User: The target is a DUF3060 domain-containing protein from Mycobacteriaceae: MPPGSTFSVSGTHKQVAVYCDECSVNVSGVSNTVEILGNCDTLTVSGVENAVTVDTAVKIGVSGFDNRVTYHSGEPDVSKSGNNNTVQQG

The starting antibody Fv is: VH: QVQLVQSGAEVKKPGASVKVSCKAFGYTFTDHVIHWVRQAPGQGLEWVGWIYPRNGETNYAQKFQGRVTMTRDTSISTAYMELSRLRSDDTAVYYCARPDDSHPYKMIWGQGTMVTVSS VL: DIQMTQSPSSVSASVGDRVTIACRASESIMFSLNWYQQRPGKAPQLLIYAALKLASGVPSRFSGSGSGTDFTLTINSLQPEDFATYYCQQSFGGSYTFGGGTKLEIK

Predicted starting complex, target first:
Amino acid sequence: MPPGSTFSVSGTHKQVAVYCDECSVNVSGVSNTVEILGNCDTLTVSGVENAVTVDTAVKIGVSGFDNRVTYHSGEPDVSKSGNNNTVQQG
Amino acid sequence: QVQLVQSGAEVKKPGASVKVSCKAFGYTFTDHVIHWVRQAPGQGLEWVGWIYPRNGETNYAQKFQGRVTMTRDTSISTAYMELSRLRSDDTAVYYCARPDDSHPYKMIWGQGTMVTVSS
Amino acid sequence: DIQMTQSPSSVSASVGDRVTIACRASESIMFSLNWYQQRPGKAPQLLIYAALKLASGVPSRFSGSGSGTDFTLTINSLQPEDFATYYCQQSFGGSYTFGGGTKLEIK
Repeated sequence: MPPGSTFSVSGTHKQVAVYCDECSVNVSGVSNTVEILGNCDTLTVSGVENAVTVDTAVKIGVSGFDNRVTYHSGEPDVSKSGNNNTVQQG
Repeated sequence: QVQLVQSGAEVKKPGASVKVSCKAFGYTFTDHVIHWVRQAPGQGLEWVGWIYPRNGETNYAQKFQGRVTMTRDTSISTAYMELSRLRSDDTAVYYCARPDDSHPYKMIWGQGTMVTVSS
Repeated sequence: DIQMTQSPSSVSASVGDRVTIACRASESIMFSLNWYQQRPGKAPQLLIYAALKLASGVPSRFSGSGSGTDFTLTINSLQPEDFATYYCQQSFGGSYTFGGGTKLEIK
């Protein structure tokens, strides 16, 4: 995904892997598994029980319920709302 | 310990239907999608579809649309796959499988059910 | 459904050789490709996920490359235990489809 572009994942039980070079990624829906390769600008996760992994991100926003976000490195600007959402380095 | 146990081998004639069961042990049945995958003798793997036991939602491979029905009975933690209008090229081992909790994209497989369609 | 074409259908090689296996998707799946190994009489086991990432416990002689529509599995320095059939599989479009398989025979 080129810089400045936006990629969106929605639906149920999808498994998606995408390369991101300063792109934005939106994840919504139910129980999706998303692997983001590379450096994301903005990662937004909403919905229910989504699992998202990214190498690095500038901003991470999570809302909804039971979503889990893992970033591998960096110091993202994290916003959390909703219930039982997790953002952690892994 | 997580385990998927399938029903026994079936021999059917062309035009009949078969219903294979997959009973889940060792986890909350409604937490994971159940996939069905088949493998004809000496051939490759072919995805048939999945069912999400919590709500019964299904997704079928286009090749099987109209001939396959996946259901479940949450009271006995069992998923079912029924394939109708059988033909000889439906002869295969049919597997159920679910995603592993600890590893992305790994699957826990049932033991397989041989379905033989012969005239 | 997205079709997966795998080549070659079989290959014969010696211990220590390098083998490459190709997989092509009928439309772009970005990096959403997995590689599985199936030994005779056994269930398939995950080798590579997200086109590039090695699954836990898999030897480093296995590697994946490619994106979009064209993908490659490479096995460096073949070992006797690598005798198996290899499948690519996509999960991108909400359906799951497998390549036709590549049977690897060790001389």

Where do they meet?

Advisor: Every structure and change in binding described here is computed rather than measured. Numbering runs sequentially along each chain, not by an antibody scheme.

VL lies along the target strand from Q15 to Y19 and reaches target F7, E35 and L37. VH W50 and Y52 cover target loop residue H13, and VH R54 forms a salt bridge with target E49. This Fv is the initial working design, against which variants are compared until one improves on it.

User: What does VH E57->D do?

Advisor: Predicted binding is essentially unchanged. This CDR-H2 glutamate only grazes target T12, and the shorter aspartate has no lasting contact, so there seems little to lose. E57 stays.

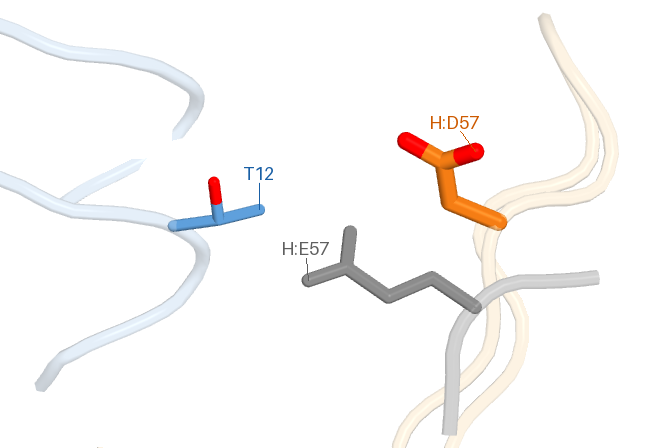
VH E57->D near target T12, with the old side chain gray, the new one orange and the target blue. In every panel, a dashed line is a polar contact in that particular model; the discussion ignores those that don't recur across predictions.

User: And VL F31->R/A50->V?

Advisor: Predicted binding is far weaker. In CDR-L1, F31 makes a backbone hydrogen bond with target A17 and rests against A17, V18, Y19 and L37, while A50 in CDR-L2 only skims the target. The variant cannot be placed reliably. Arginine probably suits that hydrophobic patch poorly, though the valine may share the blame.

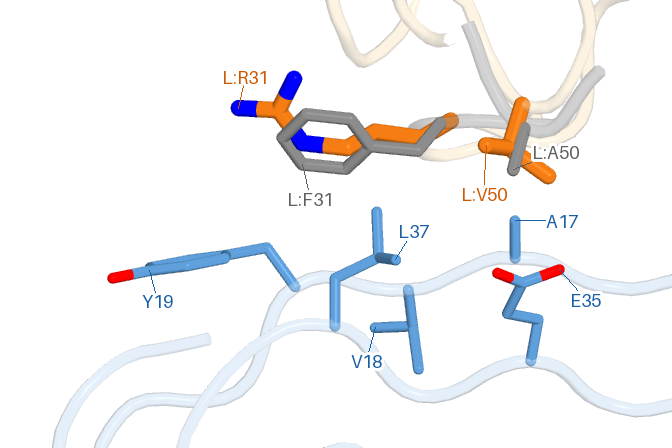
VL F31->R/A50->V with target A17, V18, Y19, E35 and L37.

User: What about VL S32->G/A50->L?

Advisor: That brings a large predicted loss. VL S32 sits against target V16 and hydrogen-bonds to the A17 backbone. Glycine removes its hydroxyl, and leucine adds bulk near target A17, E35 and L37. Either could matter, and no dependable structure emerges to separate them.

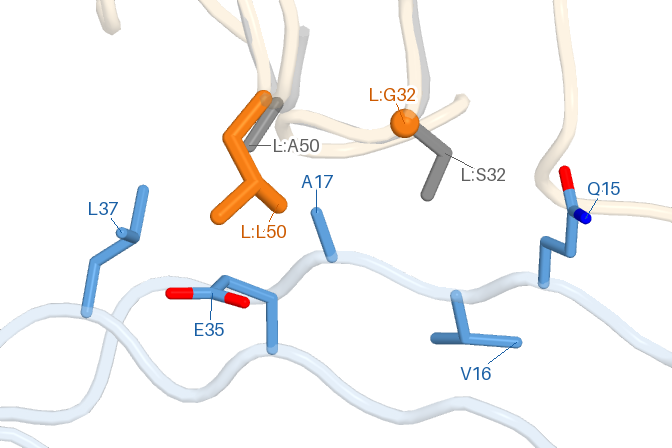
VL S32->G/A50->L overlaid on the working design's pose, with target Q15 to A17, E35 and L37.

User: How does VH Y105->Q fare?

Advisor: Predicted binding holds level, and the substitution is not kept. The CDR-H3 tyrosine lies against target Q15 and T33, whereas glutamine just brushes those and E35. The ring appears dispensable in this setting.

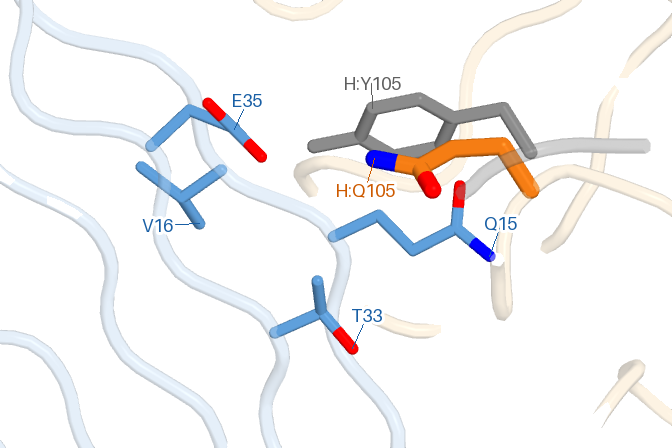
VH Y105->Q with target Q15, V16, T33 and E35.

User: And VL S32->R?

Advisor: Predicted binding is much weaker, with no reliable arrangement of the complex. Serine fits close against target V16 and the A17 backbone, where a long, charged arginine probably has no room.

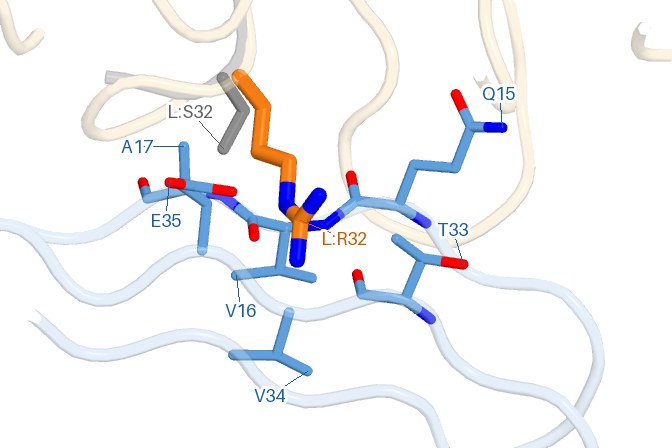
VL S32->R overlaid on the working design's pose, with target Q15 to A17 and T33 to E35.

User: What happens with VL K53->Q?

Advisor: A large predicted loss follows. This CDR-L2 lysine lies across target E35 and L37 and forms a salt bridge with E35. Neutral glutamine cannot supply that charge pairing, a likely explanation, although the variant's placement is too uncertain to show its contacts.

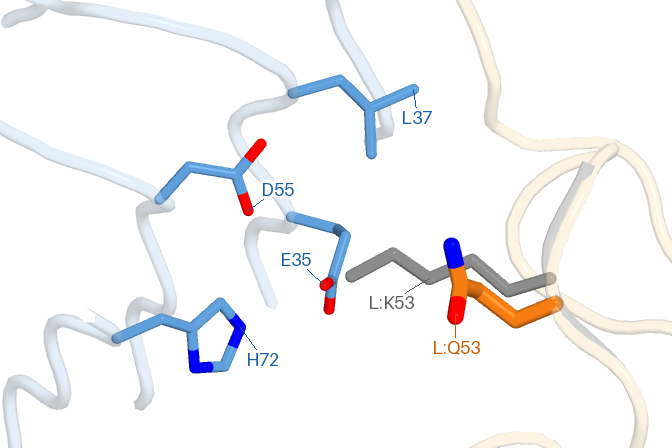
VL K53->Q overlaid on the working design's pose, with target E35, L37, D55 and H72.

User: What about VH E57->Y?

Advisor: Predicted binding is weaker, so E57 remains. Tyrosine loses the glancing contact with target T12 and finds no replacement. Aspartate loses it too without penalty, so the contacts do not explain this result.

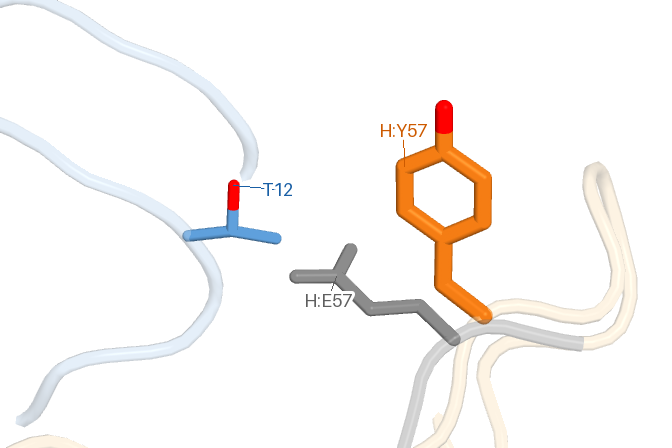
VH E57->Y near target T12.

User: And VH Y105->R/VL M30->Y?

Advisor: There is no clear predicted change, and the pair is set aside. Arginine trades packing against target Q15 and T33 for a hydrogen bond to the V16 backbone. In CDR-L1, methionine meets target F7 and V18, while tyrosine meets only F7. The substitutions could each be neutral or could offset one another.

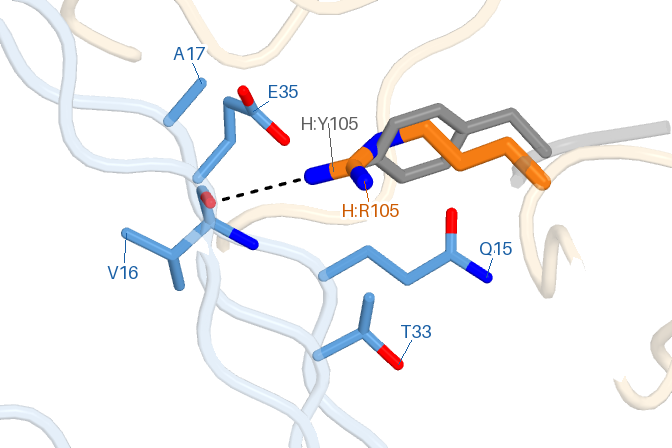
VH Y105->R with target Q15 to A17, T33 and E35.

User: What does VH H103->F do?

Advisor: It gives a predicted gain and enters the working design. Neither residue at this CDR-H3 position keeps a contact with the target. Phenylalanine might influence the loop's shape, but that is conjecture.

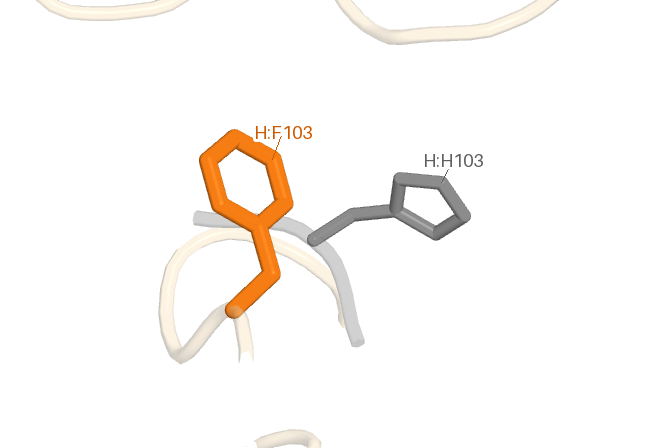
VH H103->F, with no target residue close enough to draw.

User: How about VL F92->Q/G94->K?

Advisor: Predicted binding weakens. In CDR-L3, phenylalanine's packing against target V16 gives way to faint contacts with K14 to V16, and lysine loses glycine's light touch on target H13 and K14. Nearby hydrogen bonds also rearrange. Lost hydrophobic contact or added positive charge near target K14 could be responsible.

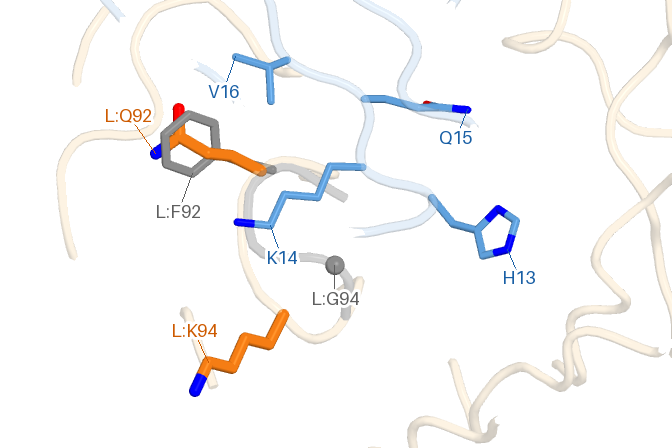
VL F92->Q/G94->K with target H13 to V16.

User: And VL F31->N/A50->L/S91->T?

Advisor: The predicted loss is large. Asparagine keeps the backbone bond to target A17 but loses the ring's contacts with Y19 and L37. Leucine adds contact with target A17, and threonine stays bonded to target Q15, while VL N34 loses its bond to it. Backbone pairing seems insufficient without hydrophobic cover, though no substitution is isolated.

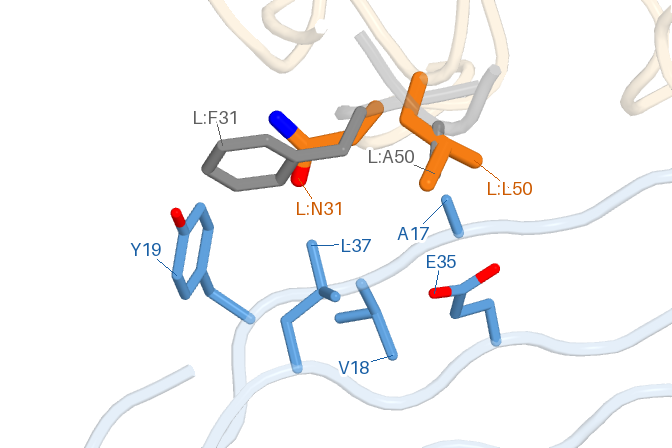
VL F31->N/A50->L with target A17 to Y19, E35 and L37.

User: What about VL M30->Y alone?

Advisor: Predicted binding is stronger, and the working design takes it up. Methionine touches target F7 and V18, and tyrosine only F7, so the benefit may come from pairing aromatic rings. Its earlier neutral showing came with VH R105 and without VH F103, and either difference might have masked the effect.

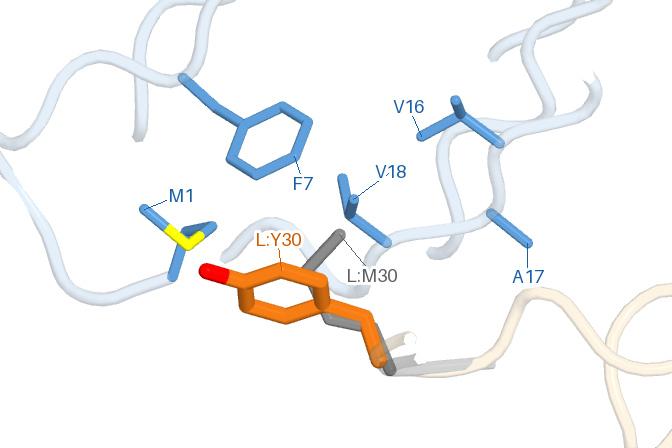
VL M30->Y with target M1, F7 and V16 to V18.

User: And VL G94->S?

Advisor: This is a predicted loss. Glycine lightly touches target T12 and K14, while serine holds no contact. VL S91 and F92 lose hydrogen bonds with target Q15, although VL Y96 gains one to the target H13 backbone. Glycine may permit a loop shape that aligns CDR-L3 with the strand.

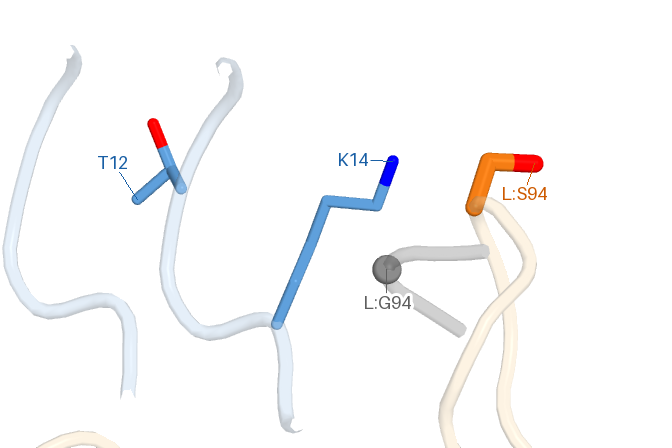
VL G94->S with target T12 and K14.

User: What comes of VH D100->E/VL I29->M?

Advisor: Predicted binding strengthens, and both are carried forward. Neither acid at VH 100 in CDR-H3 engages the target, and either residue at VL 29 in CDR-L1 merely grazes target A17. The contacts reveal neither the cause nor which substitution matters.

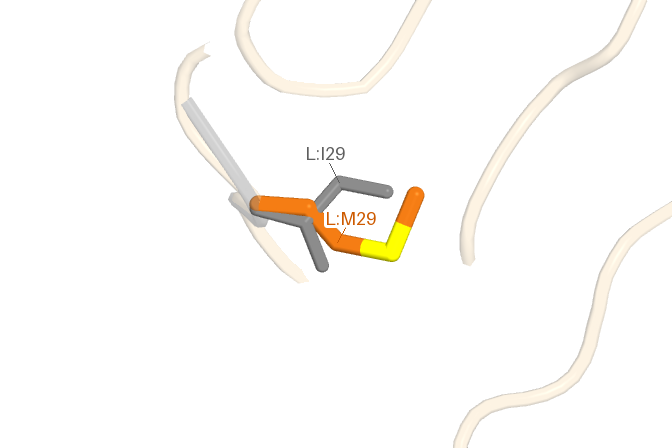
VL I29->M, with no target residue close enough to draw.

User: And VH S102->L?

Advisor: Predicted binding stays about the same, so serine remains. It has no stable target contact, whereas leucine's backbone hydrogen-bonds to target R68. An added bond need not bring a net benefit.

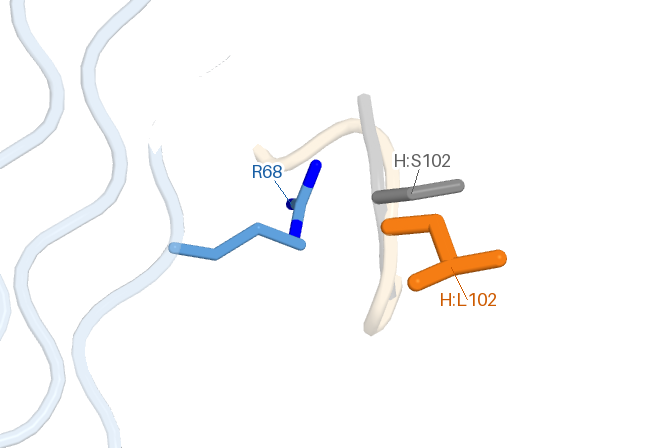
VH S102->L with target R68.

User: What about VH Y105->F/VL L52->T/VL S91->G?

Advisor: Together they yield a predicted gain and join the working design. Phenylalanine keeps tyrosine's contacts with target Q15 and T33 and adds E35. Threonine drops a marginal contact with target L37. Glycine gives up packing against target Q15 but keeps the backbone bond.

Elsewhere, VL Q89 gains a hydrogen bond to target Q15, VL Y96 gains one to the target H13 backbone, and VL Y49 meets target E35. Trimming side chains may let the surfaces settle together, but no single substitution can be credited.

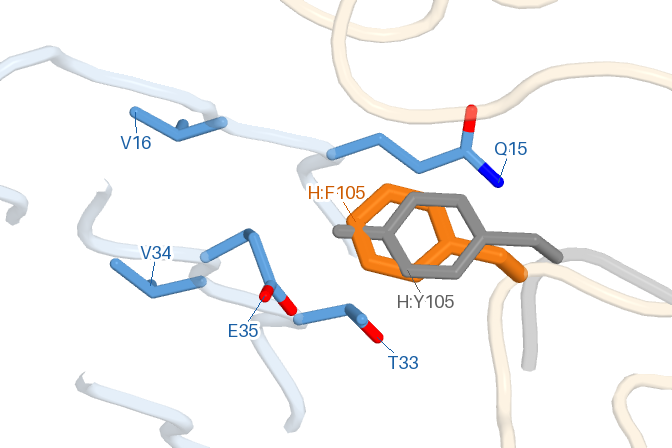
VH Y105->F with target Q15, V16 and T33 to E35.

User: And VH F105->S/VL Y30->I?

Advisor: Predicted binding is far weaker, and no trustworthy complex emerges. The variant removes one ring from target Q15, T33 and E35 and another from F7 and V18. Earlier designs tolerate nonaromatic residues at each position, so serine's smallness, isoleucine's branching or their combination may be the trouble.

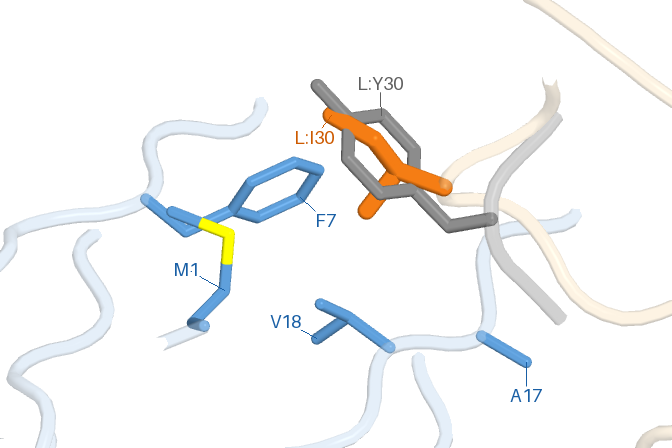
VL Y30->I overlaid on the working design's pose, with target M1, F7, A17 and V18.

User: How does VL M29->W/S32->V fare?

Advisor: It shows a large predicted loss, with the binding geometry left uncertain. Valine lacks the hydroxyl that serine can offer the target A17 backbone, and tryptophan may distort CDR-L1 where methionine only skims A17. Every variant replacing VL S32 fares badly, though only the arginine isolates that position.

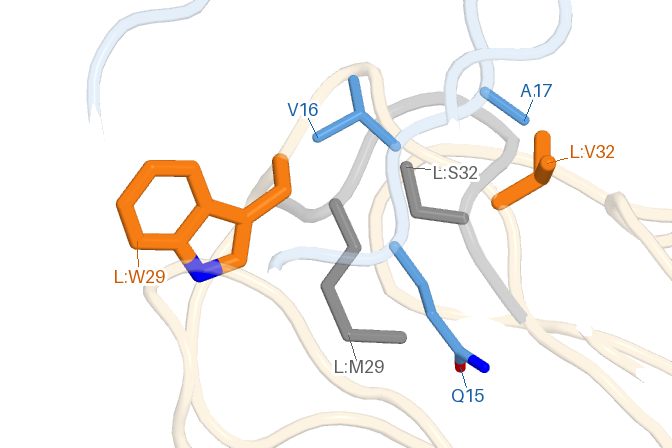
VL M29->W/S32->V overlaid on the working design's pose, with target Q15 to A17.

User: Which design comes out best, and what does this target want?

Advisor: The best is the current working design: VH: QVQLVQSGAEVKKPGASVKVSCKAFGYTFTDHVIHWVRQAPGQGLEWVGWIYPRNGETNYAQKFQGRVTMTRDTSISTAYMELSRLRSDDTAVYYCARPEDSFPFKMIWGQGTMVTVSS VL: DIQMTQSPSSVSASVGDRVTIACRASESMYFSLNWYQQRPGKAPQLLIYAATKLASGVPSRFSGSGSGTDFTLTINSLQPEDFATYYCQQGFGGSYTFGGGTKLEIK

It carries VH D100->E/H103->F/Y105->F and VL I29->M/M30->Y/L52->T/S91->G, and its predicted binding is far stronger than the starting Fv's.

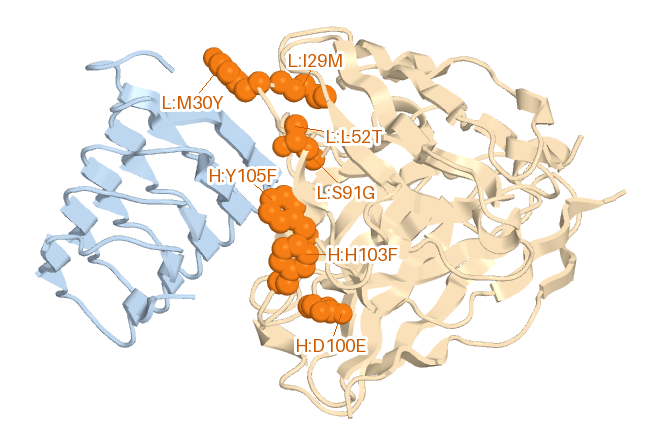
The final complex, with the target pale blue, the binder pale orange and side chains that differ from the start as orange spheres.

The predictions favor a binder that hydrogen-bonds along the target strand: VL F31 and S32 to A17, and the backbones of VL G91 and F92 to Q15, which VL N34 and Q89 also engage. Around those bonds they favor aromatic cover, with VL Y30 on target F7, VL F31 on target Y19 and L37, and VL F92 on target V16. VL 32 appears to need a small polar side chain, and VL 53 a positive charge facing target E35.

VH F105 covers target Q15, T33 and E35, though that position is more tolerant, and VH F103 is favored without direct contact. VH W50 and Y52 on target H13 and VH R54 on target E49 persist, but no variant tests them.

The predictions argue against bulk at VL 32, neutralizing VL K53, replacing VL G94 and tyrosine at VH 57. Polar replacements for VL F31 or F92 and larger residues at VL 50 also look unfavorable, though that evidence comes only from combined substitutions.